An isoleucine in a loop of the target, a DinB family protein from Chloroflexota, sits where side chains from several helices of a 67-residue minibinder meet. The surrounding stretch of target mixes hydrophobic and acidic residues, with a helical patch of aromatic rings nearby. Every statement about binding here rests on a prediction of the interface, and the structures too are computed, not measured.

Target sequence: MSELNHLANTIEQHFANSPASSFVHFVVVSDGLTGEQAAQVPGEQFNSIWAITNHMAFWMDYTRAALLDEDVDLIVWGMAEIGKGWPPLGAITDAAWQAARQCAMERCRAFAAVIRTLDSATLDEPQQRLSGGTPRQAIMAMYGHNCYHTAELLTVRHMQGLWVDHQWA

Starting binder: SARAKALKIKEEIKELLGGDEEKAQQVQDVIDKEFPDPDIENNDEAFRKLFKFIQELDPDAFYDLMQ

A model of the two together, with the target as the first chain:
């Protein structure tokens, strides 16, 4: 398996899929929620599950575009007034929440697909659209960012009493 | 208005650029071209052009703006 395929598979497995793993992933943690549960803010200075979902989806789309030397479309994300990487929620409905959840998984798959198209010779070459970072650094940072915010999402879910049964190392 | 919001974005970018007057003027020129009417409340296409210009002008400043 090529290095690019290995990186791409890891990104997808630990977000949009549910393989055997040492911790739970976004697809599991986000499952079975209503739009109201996803939108609930557990307290001052907390993010809702939905806001966290949109945030991860946005930054995957940003990084995907940057890897292709392309611009991200802020208007698609509803960010005409610069939302600082936190796209706003739409109407609080189950359908809108499910669309946001599916969008996040789709953005993860699209990010992984772009990783597979890269030239492996460029993995450690600085890129202007990555703020002088390399594709390898950006991919690894996104992996960490997704895990970081998935853990935040799980915590908010548990604060609502909406448990995920997990027994991981 | 849409123009007022665009001018606020320019001021944020100028601050991130350390007061770079030349780049701030380039952003101003795009705003004057794409947001000529001060009474328009929303103009998605003008914002797309503005954000595309800023991303190409200084990707680091754009990244910092999104933080």
């Amino acid at each position: 398996m090529s290095e690019l395929n290995h990186l791409a598979n890891t990104i997808e497995q630990h977000f949009a899929n549910s393989p055997a793993s040492s911790f739970v992933h976004f697809v599991v943690v986000s499952d079975g929620l209503t739009g109201e549960q996803a939108a609930q803010v557990p307290g001052e200075q907390f993010n809702s599950i939905w806001a966290i979902t949109n945030h991860m989806a946005f930054w995957m789309d940003y990084t995907r575009a940057a890897l292709l030397d392309e611009d991200v479309d802020l208007i698609v994300w509803g960010m005409a007034e610069i939302g600082k990487g936190w796209p706003p929620l739409g109407a609080i409905t189950d359908a809108a929440w499910q669309a946001a959840r599916q969008c996040a998984m789709e953005r993860c798959r699209a990010f992984a697909a772009v990783i597979r198209t890269l030239d492996s010779a460029t993995l450690d070459e600085p890129q202007q659209r990555l703020s002088g970072g390399t594709p390898r650094q950006a991919i690894m940072a996104m992996y960490g960012h997704n895990c970081y915010h998935t853990a935040e999402l799980l915590t908010v879910r548990h604060m609502q009493g909406l448990w995920v049964d997990h027994q991981w190392a | 208005s849409a123009r007022a919001k665009a001018l606020k974005i320019k001021e944020e970018i100028k601050e991130l650029l350390g007061g770079d007057e030349e780049k701030a003027q380039q952003v101003q020129d795009v705003i004057d071209k794409e947001f000529p009417d001060p009474d328009i409340e929303n103009n998605d296409e003008a914002f797309r052009k503005l954000f595309k210009f800023i991303q190409e002008l200084d990707p680091d400043a754009f990244y910092d703006l999104m933080q």

The binder's helix 1 meets target E81, I82 and K84, helix 3 lies along the stretch from D71 to I82, and helix 4 covers the aromatic F58, W59 and Y62. Each mutant is made from, and compared with, the working design, meaning the best sequence so far.

M66->Y changes a helix 4 methionine that rests against target F58, W59, L74 and I82 and shares a backbone hydrogen bond with G85. Predicted affinity is lower. The mutant has no reliable pose, but a rigid ring may be too bulky for this hydrophobic pocket.

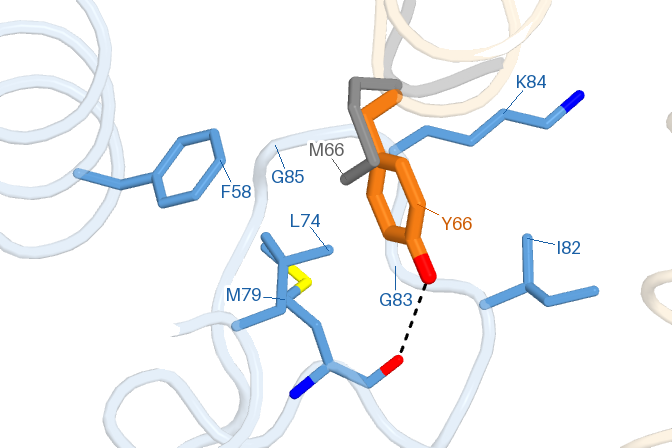
M66->Y near target F58, L74 and I82, with the old side chain gray, the new one orange and target residues blue. Only one of the repeated predictions is pictured each time, with dashes for its possible hydrogen bonds; the text counts only contacts that most of the models share.

In helix 1, I9->S replaces an isoleucine that leans on target I82. This is predicted to destabilize the complex greatly. The binder's placement becomes uncertain, and a small, polar serine probably cannot cover the target's isoleucine.

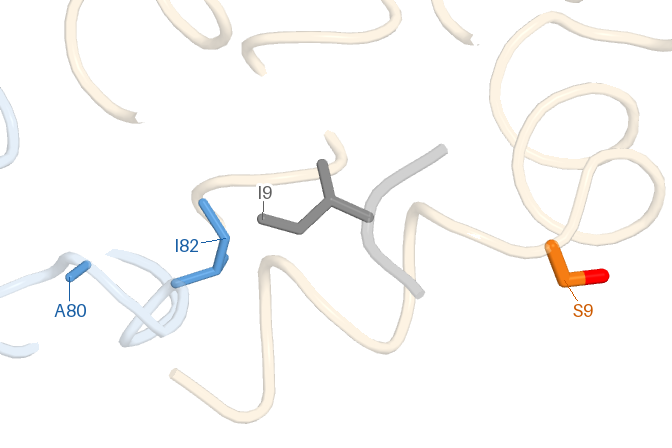
I9->S laid onto the earlier pose, beside target A80 and I82.

Binder Q55, in helix 3, touches target D71 and hydrogen-bonds to the backbone of V72. With Q55->W, predicted affinity is lower. No trustworthy pose emerges, though an indole seems unlikely to reproduce the amide's hydrogen bond.

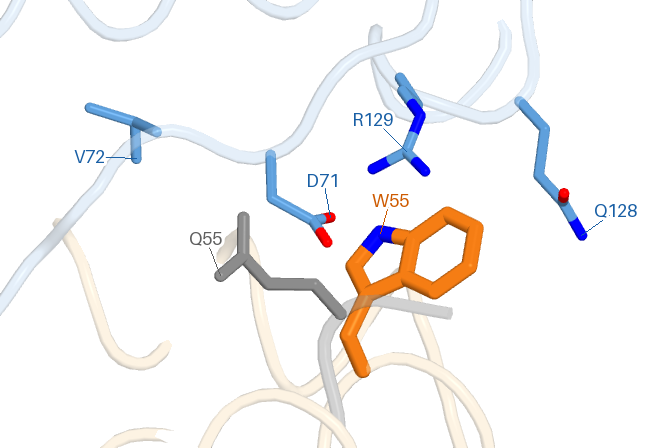
Q55->W with target D71, V72, Q128 and R129.

M66->L puts leucine in place of the methionine lying among target F58, W59, L74 and I82. The replacement is predicted to stabilize the complex and enters the working design. Leucine keeps the backbone bond to target G85 and trades I82 for Y62 in this model, while binder F51 gains target I75. A compact, branched side chain plausibly fills the pocket with less flexibility to lose than methionine and less bulk than tyrosine.

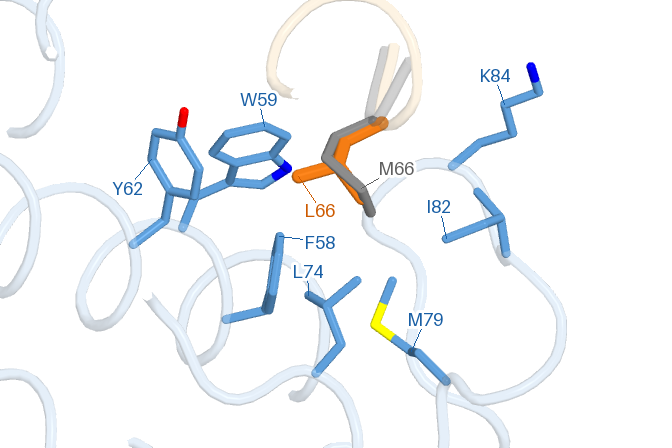
M66->L among target F58, W59, Y62 and L74.

P59->F alters a helix 4 proline in contact with target Q128. Predicted affinity is much lower. The phenylalanine lies against target R129 instead, and binder R48, F62 and L66 lose their packing with D73, Y62 and F58, respectively. Such scattered losses suggest that the ring shifts how the binder sits.

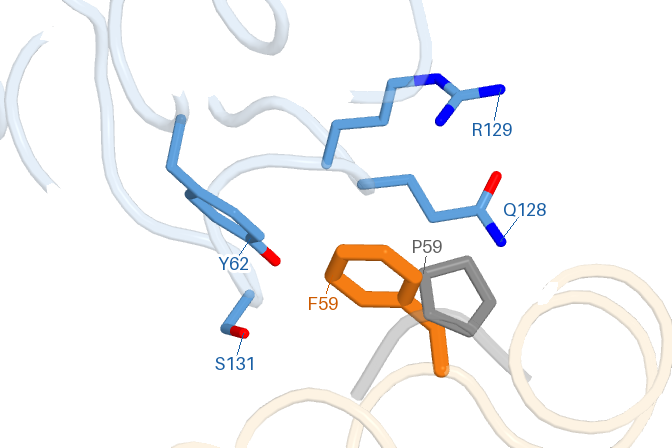
P59->F near target Y62, Q128, R129 and S131.

Q55->V shortens the side chain that touches target D71 and V72 and bonds to the latter's backbone. A large destabilization of the complex is predicted. Valine still reaches D71 but makes no hydrogen bond. The salt bridge from binder K52 to D71 also goes, as do the contacts of binder F51 with I75 and F62 with V72, so glutamine may steady this whole stretch.

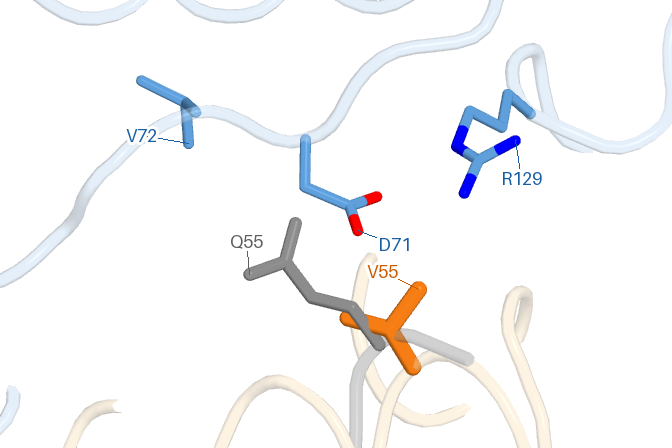
Q55->V beside target D71, V72 and R129.

D44->L swaps a helix 3 aspartate resting on target I75 for a hydrophobic residue. The mutant has far lower predicted affinity. Leucine only grazes target I75 and A80, and binder F62 loses V72. A hydrophobic neighbor is apparently not enough to make this a good place for leucine.

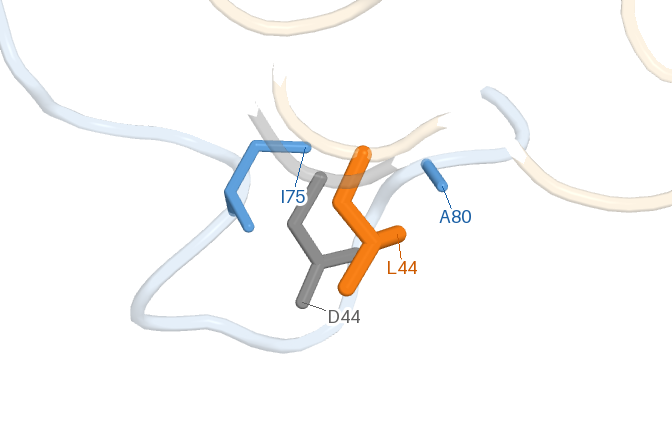
D44->L with target I75 and A80.

Binder L65, in helix 4, presses against target I82. L65->Y is predicted to destabilize the complex strongly. Tyrosine lies on target K84 instead, and although binder F51 gains M79, binder I9, R48 and Q55 lose packing with I82, D73 and D71, respectively. The ring probably does not fit the space beside I82.

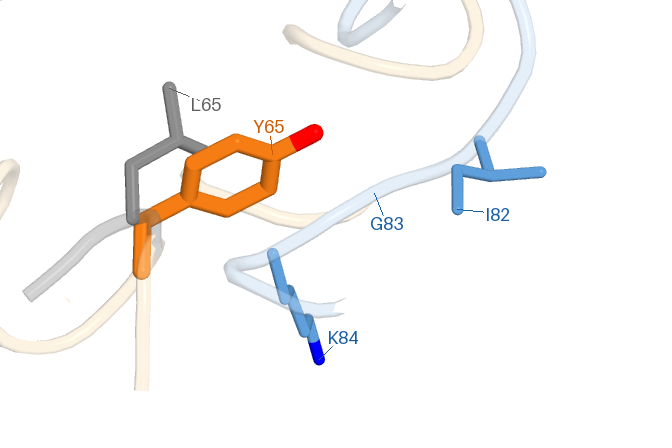
L65->Y beside target I82, G83 and K84.

Q55->N keeps the amide of the glutamine that touches target D71 and bonds to the V72 backbone, on a chain one carbon shorter. Predicted affinity is far lower. There is no dependable pose to inspect, but together with tryptophan and valine, the result suggests that both the polar group and its reach matter.

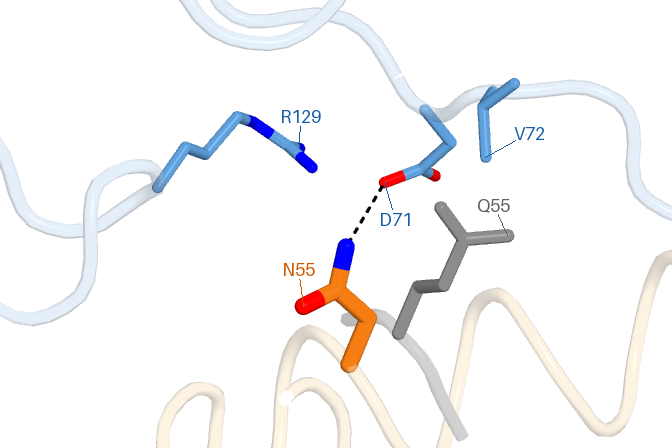
Q55->N near target D71, V72 and R129.

Y63->F removes the hydroxyl from a helix 4 ring that lies against target W59 and Y62. Predicted affinity is about the same, and the working design keeps tyrosine. Phenylalanine has the same partners, so the ring seems to do the work.

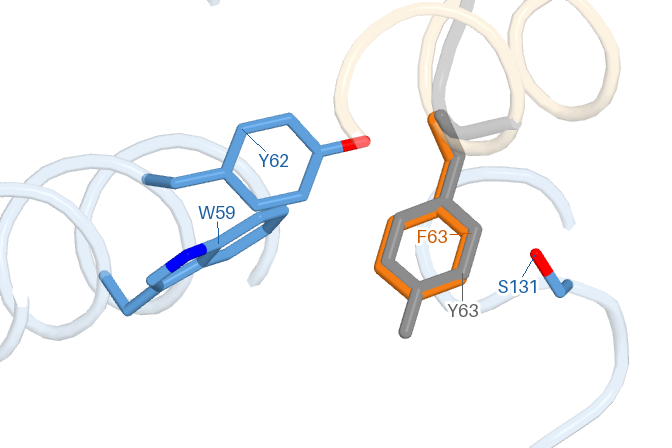
Y63->F with target W59, Y62 and S131.

F51->H changes a helix 3 ring surrounded by target L74, I75, A80 and I82. Predicted affinity is higher, and H51 joins L66 in the working design. Histidine keeps those neighbors and adds a hydrogen bond to the A80 backbone. Binder I9 also gains target E81, and binder F62 shifts from V72 to I82. The likely advantage is a ring that still packs while satisfying a polar backbone group in the loop.

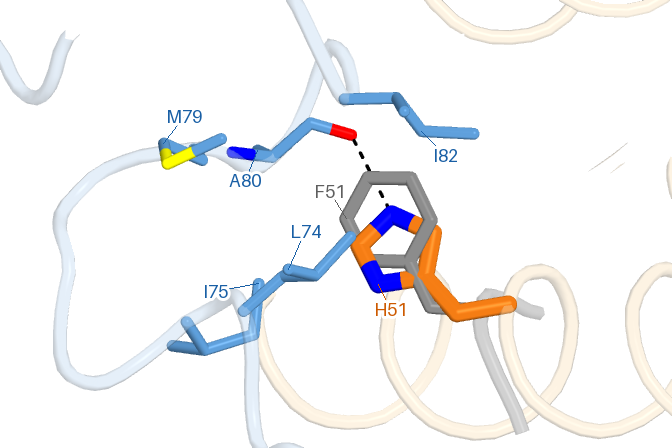
F51->H among target L74, I75, A80 and I82.

D44->S puts a small, neutral residue where aspartate meets target I75. It is predicted to destabilize the complex severely, and the pose is unresolved. Leucine and serine both remove a negative charge, which may matter, but the contact with I75 does not explain the preference.

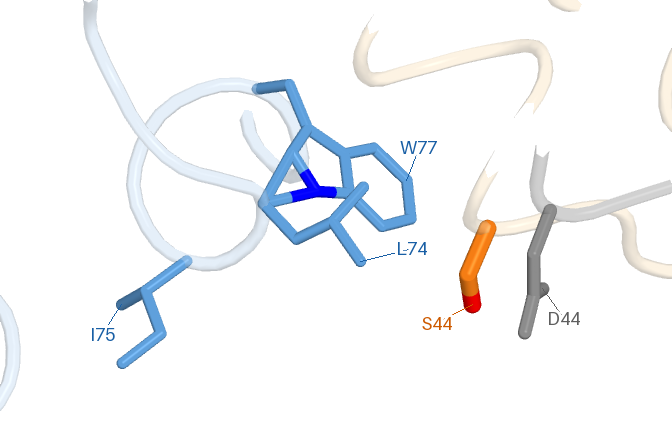
D44->S near target L74, I75 and W77.

Binder L66 now touches target F58, W59, Y62, L74 and I82, with its backbone bonded to G85. L66->K gives much lower predicted affinity. The binder cannot be placed with confidence, and the likely cost is burying a charge among hydrophobic side chains.

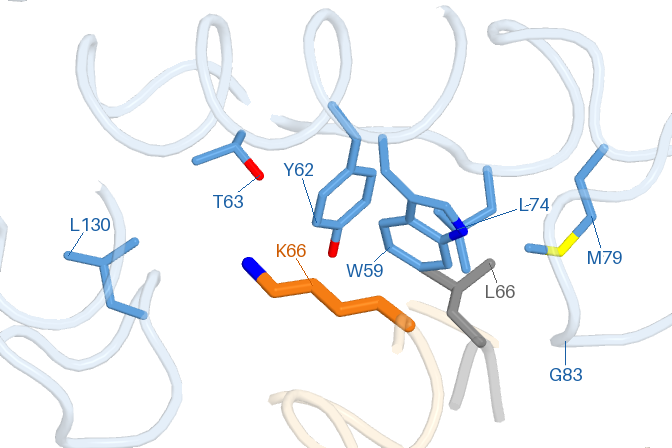
L66->K with target W59, Y62, L74 and M79.

L65->I exchanges the leucine on target I82 for its isomer. The prediction is a much less stable complex, with no reliable pose. Isoleucine branches closer to the backbone and suits helices less well. Since tyrosine also fares poorly, leucine's particular shape seems to count.

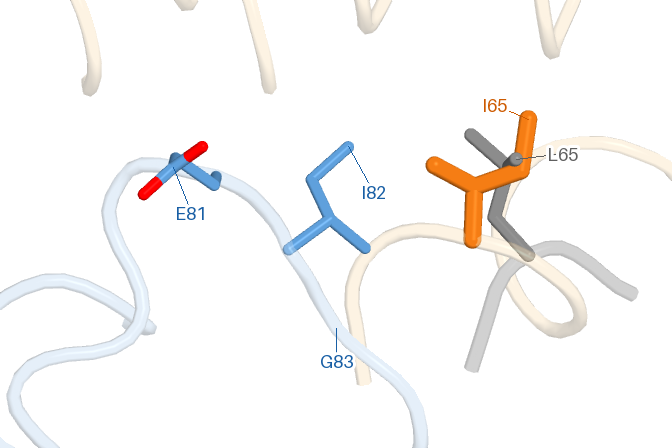
L65->I laid onto the earlier pose, beside target E81, I82 and G83.

K5->H replaces a helix 1 lysine lying along target E81, its salt-bridge partner in the starting design. Predicted affinity is far lower. Histidine still touches E81, while binder F62 loses I82. A shorter, mostly neutral side chain presumably complements the glutamate less well.

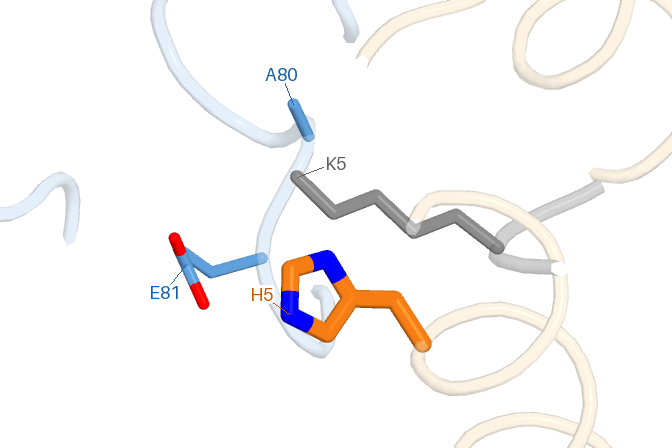
K5->H beside target A80 and E81.

In helix 3, F47->V shrinks a side chain that covers target I75 and A80. This is predicted to destabilize the complex greatly. Valine keeps both partners and binder K8 gains a salt bridge to E81, but binder H51 loses I75. The larger ring may be needed to keep this cluster filled.

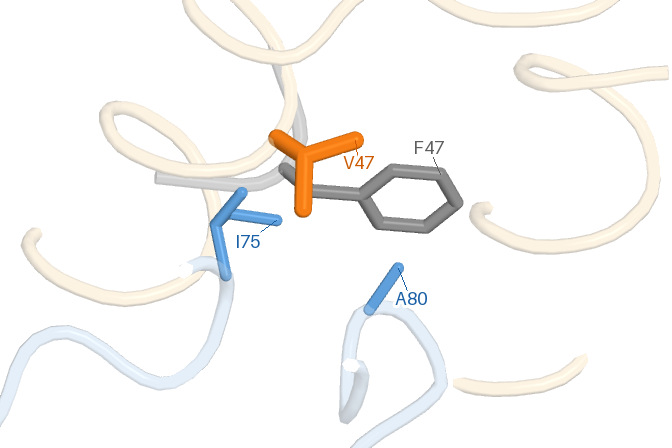
F47->V with target I75 and A80.

E56->R reverses the charge of a helix 3 glutamate that has no steady target contact, though it lies near D71 in the starting design. The mutant is predicted to stabilize the complex and becomes the working design, with H51 and L66 retained. Arginine forms a salt bridge with target D71, which probably outweighs its closeness to the positive target R129. Elsewhere, binder K5 regains its salt bridge to E81, K52 touches D71, and F62 returns from I82 to V72.

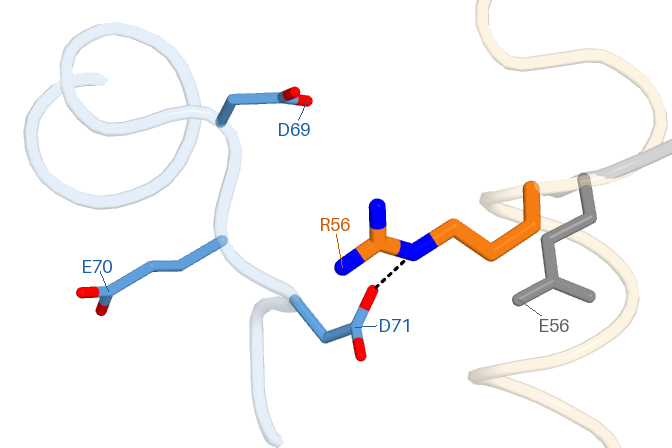
E56->R beside target D69, E70 and D71.

R56->H replaces that arginine, paired with target D71 and close to R129. Predicted affinity is much lower. The pose is uncertain, but histidine, like glutamate, probably fails to offer D71 a dependable positive charge.

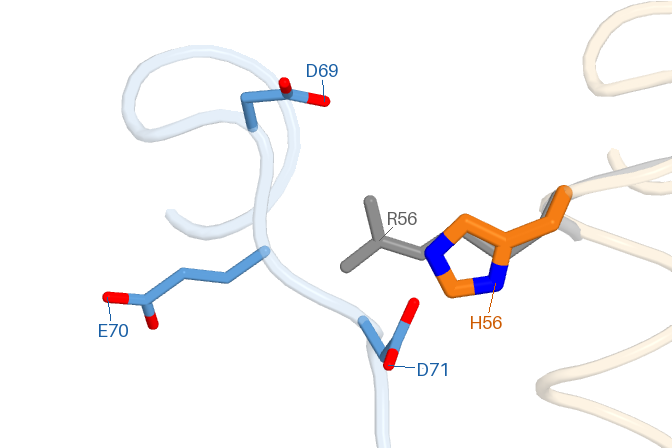
R56->H laid onto the earlier pose, with target D69, E70 and D71.

Binder R48, in helix 3, lies across target D73 and I75 and forms a salt bridge with D73. R48->W is predicted to destabilize the complex strongly. Tryptophan only brushes those residues, and binder F47 and H51 both lose I75. Arginine seems to serve twice, pairing its charged tip with the aspartate while its stem covers the isoleucine.

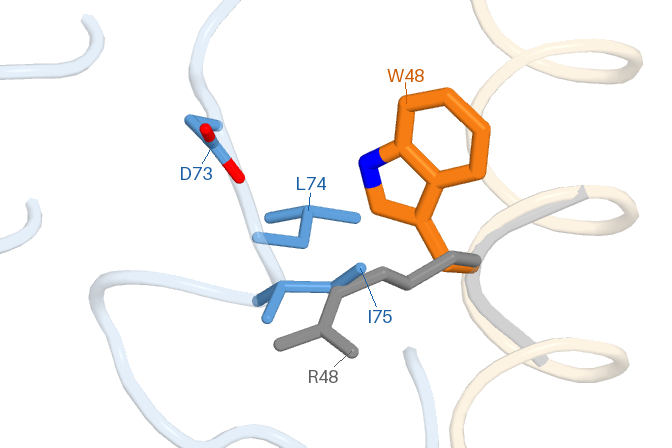
R48->W near target D73, L74 and I75, with the old binder laid onto the new pose.

The best design of the series is F51->H + E56->R + M66->L, with far higher predicted affinity than the start and a confidently modelled interface.

Final binder: SARAKALKIKEEIKELLGGDEEKAQQVQDVIDKEFPDPDIENNDEAFRKLHKFIQRLDPDAFYDLLQ

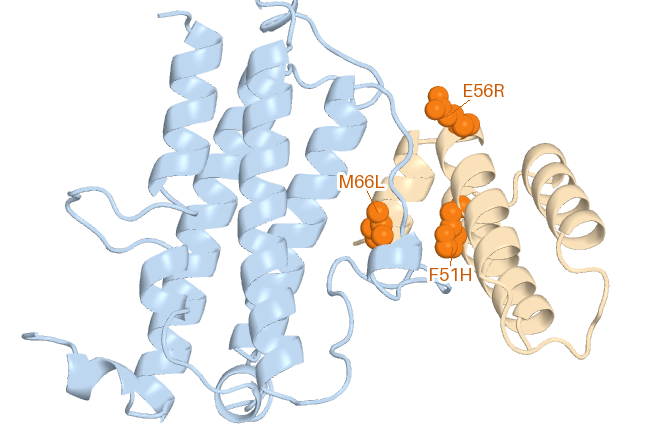
The final complex, with the target pale blue, the binder pale orange and the side chains of F51->H + E56->R + M66->L as orange spheres.

Against this target, the predictions favor a closely fitted hydrophobic center: binder L66 in the pocket by F58, W59, Y62 and L74, binder I9 and L65 on I82, and binder F47 over I75 and A80. Either tyrosine or phenylalanine serves at binder position 63. They also favor side chains that reach the target's backbone, H51 for A80 and Q55 for V72. At the acidic edges they prefer long, positive side chains, with binder K5, R48 and R56 facing E81, D73 and D71. Aspartate is preferred at binder position 44, for unclear reasons.

The predictions argue against charge or a bulky ring at binder position 66, large rings at 48, 55, 59 and 65, smaller side chains at 9 and 47, and histidine in place of the charges at 5 and 56. Even replacements that look conservative, such as Q55->N and L65->I, carry a large predicted cost, so reach and shape deserve as much attention as chemical class.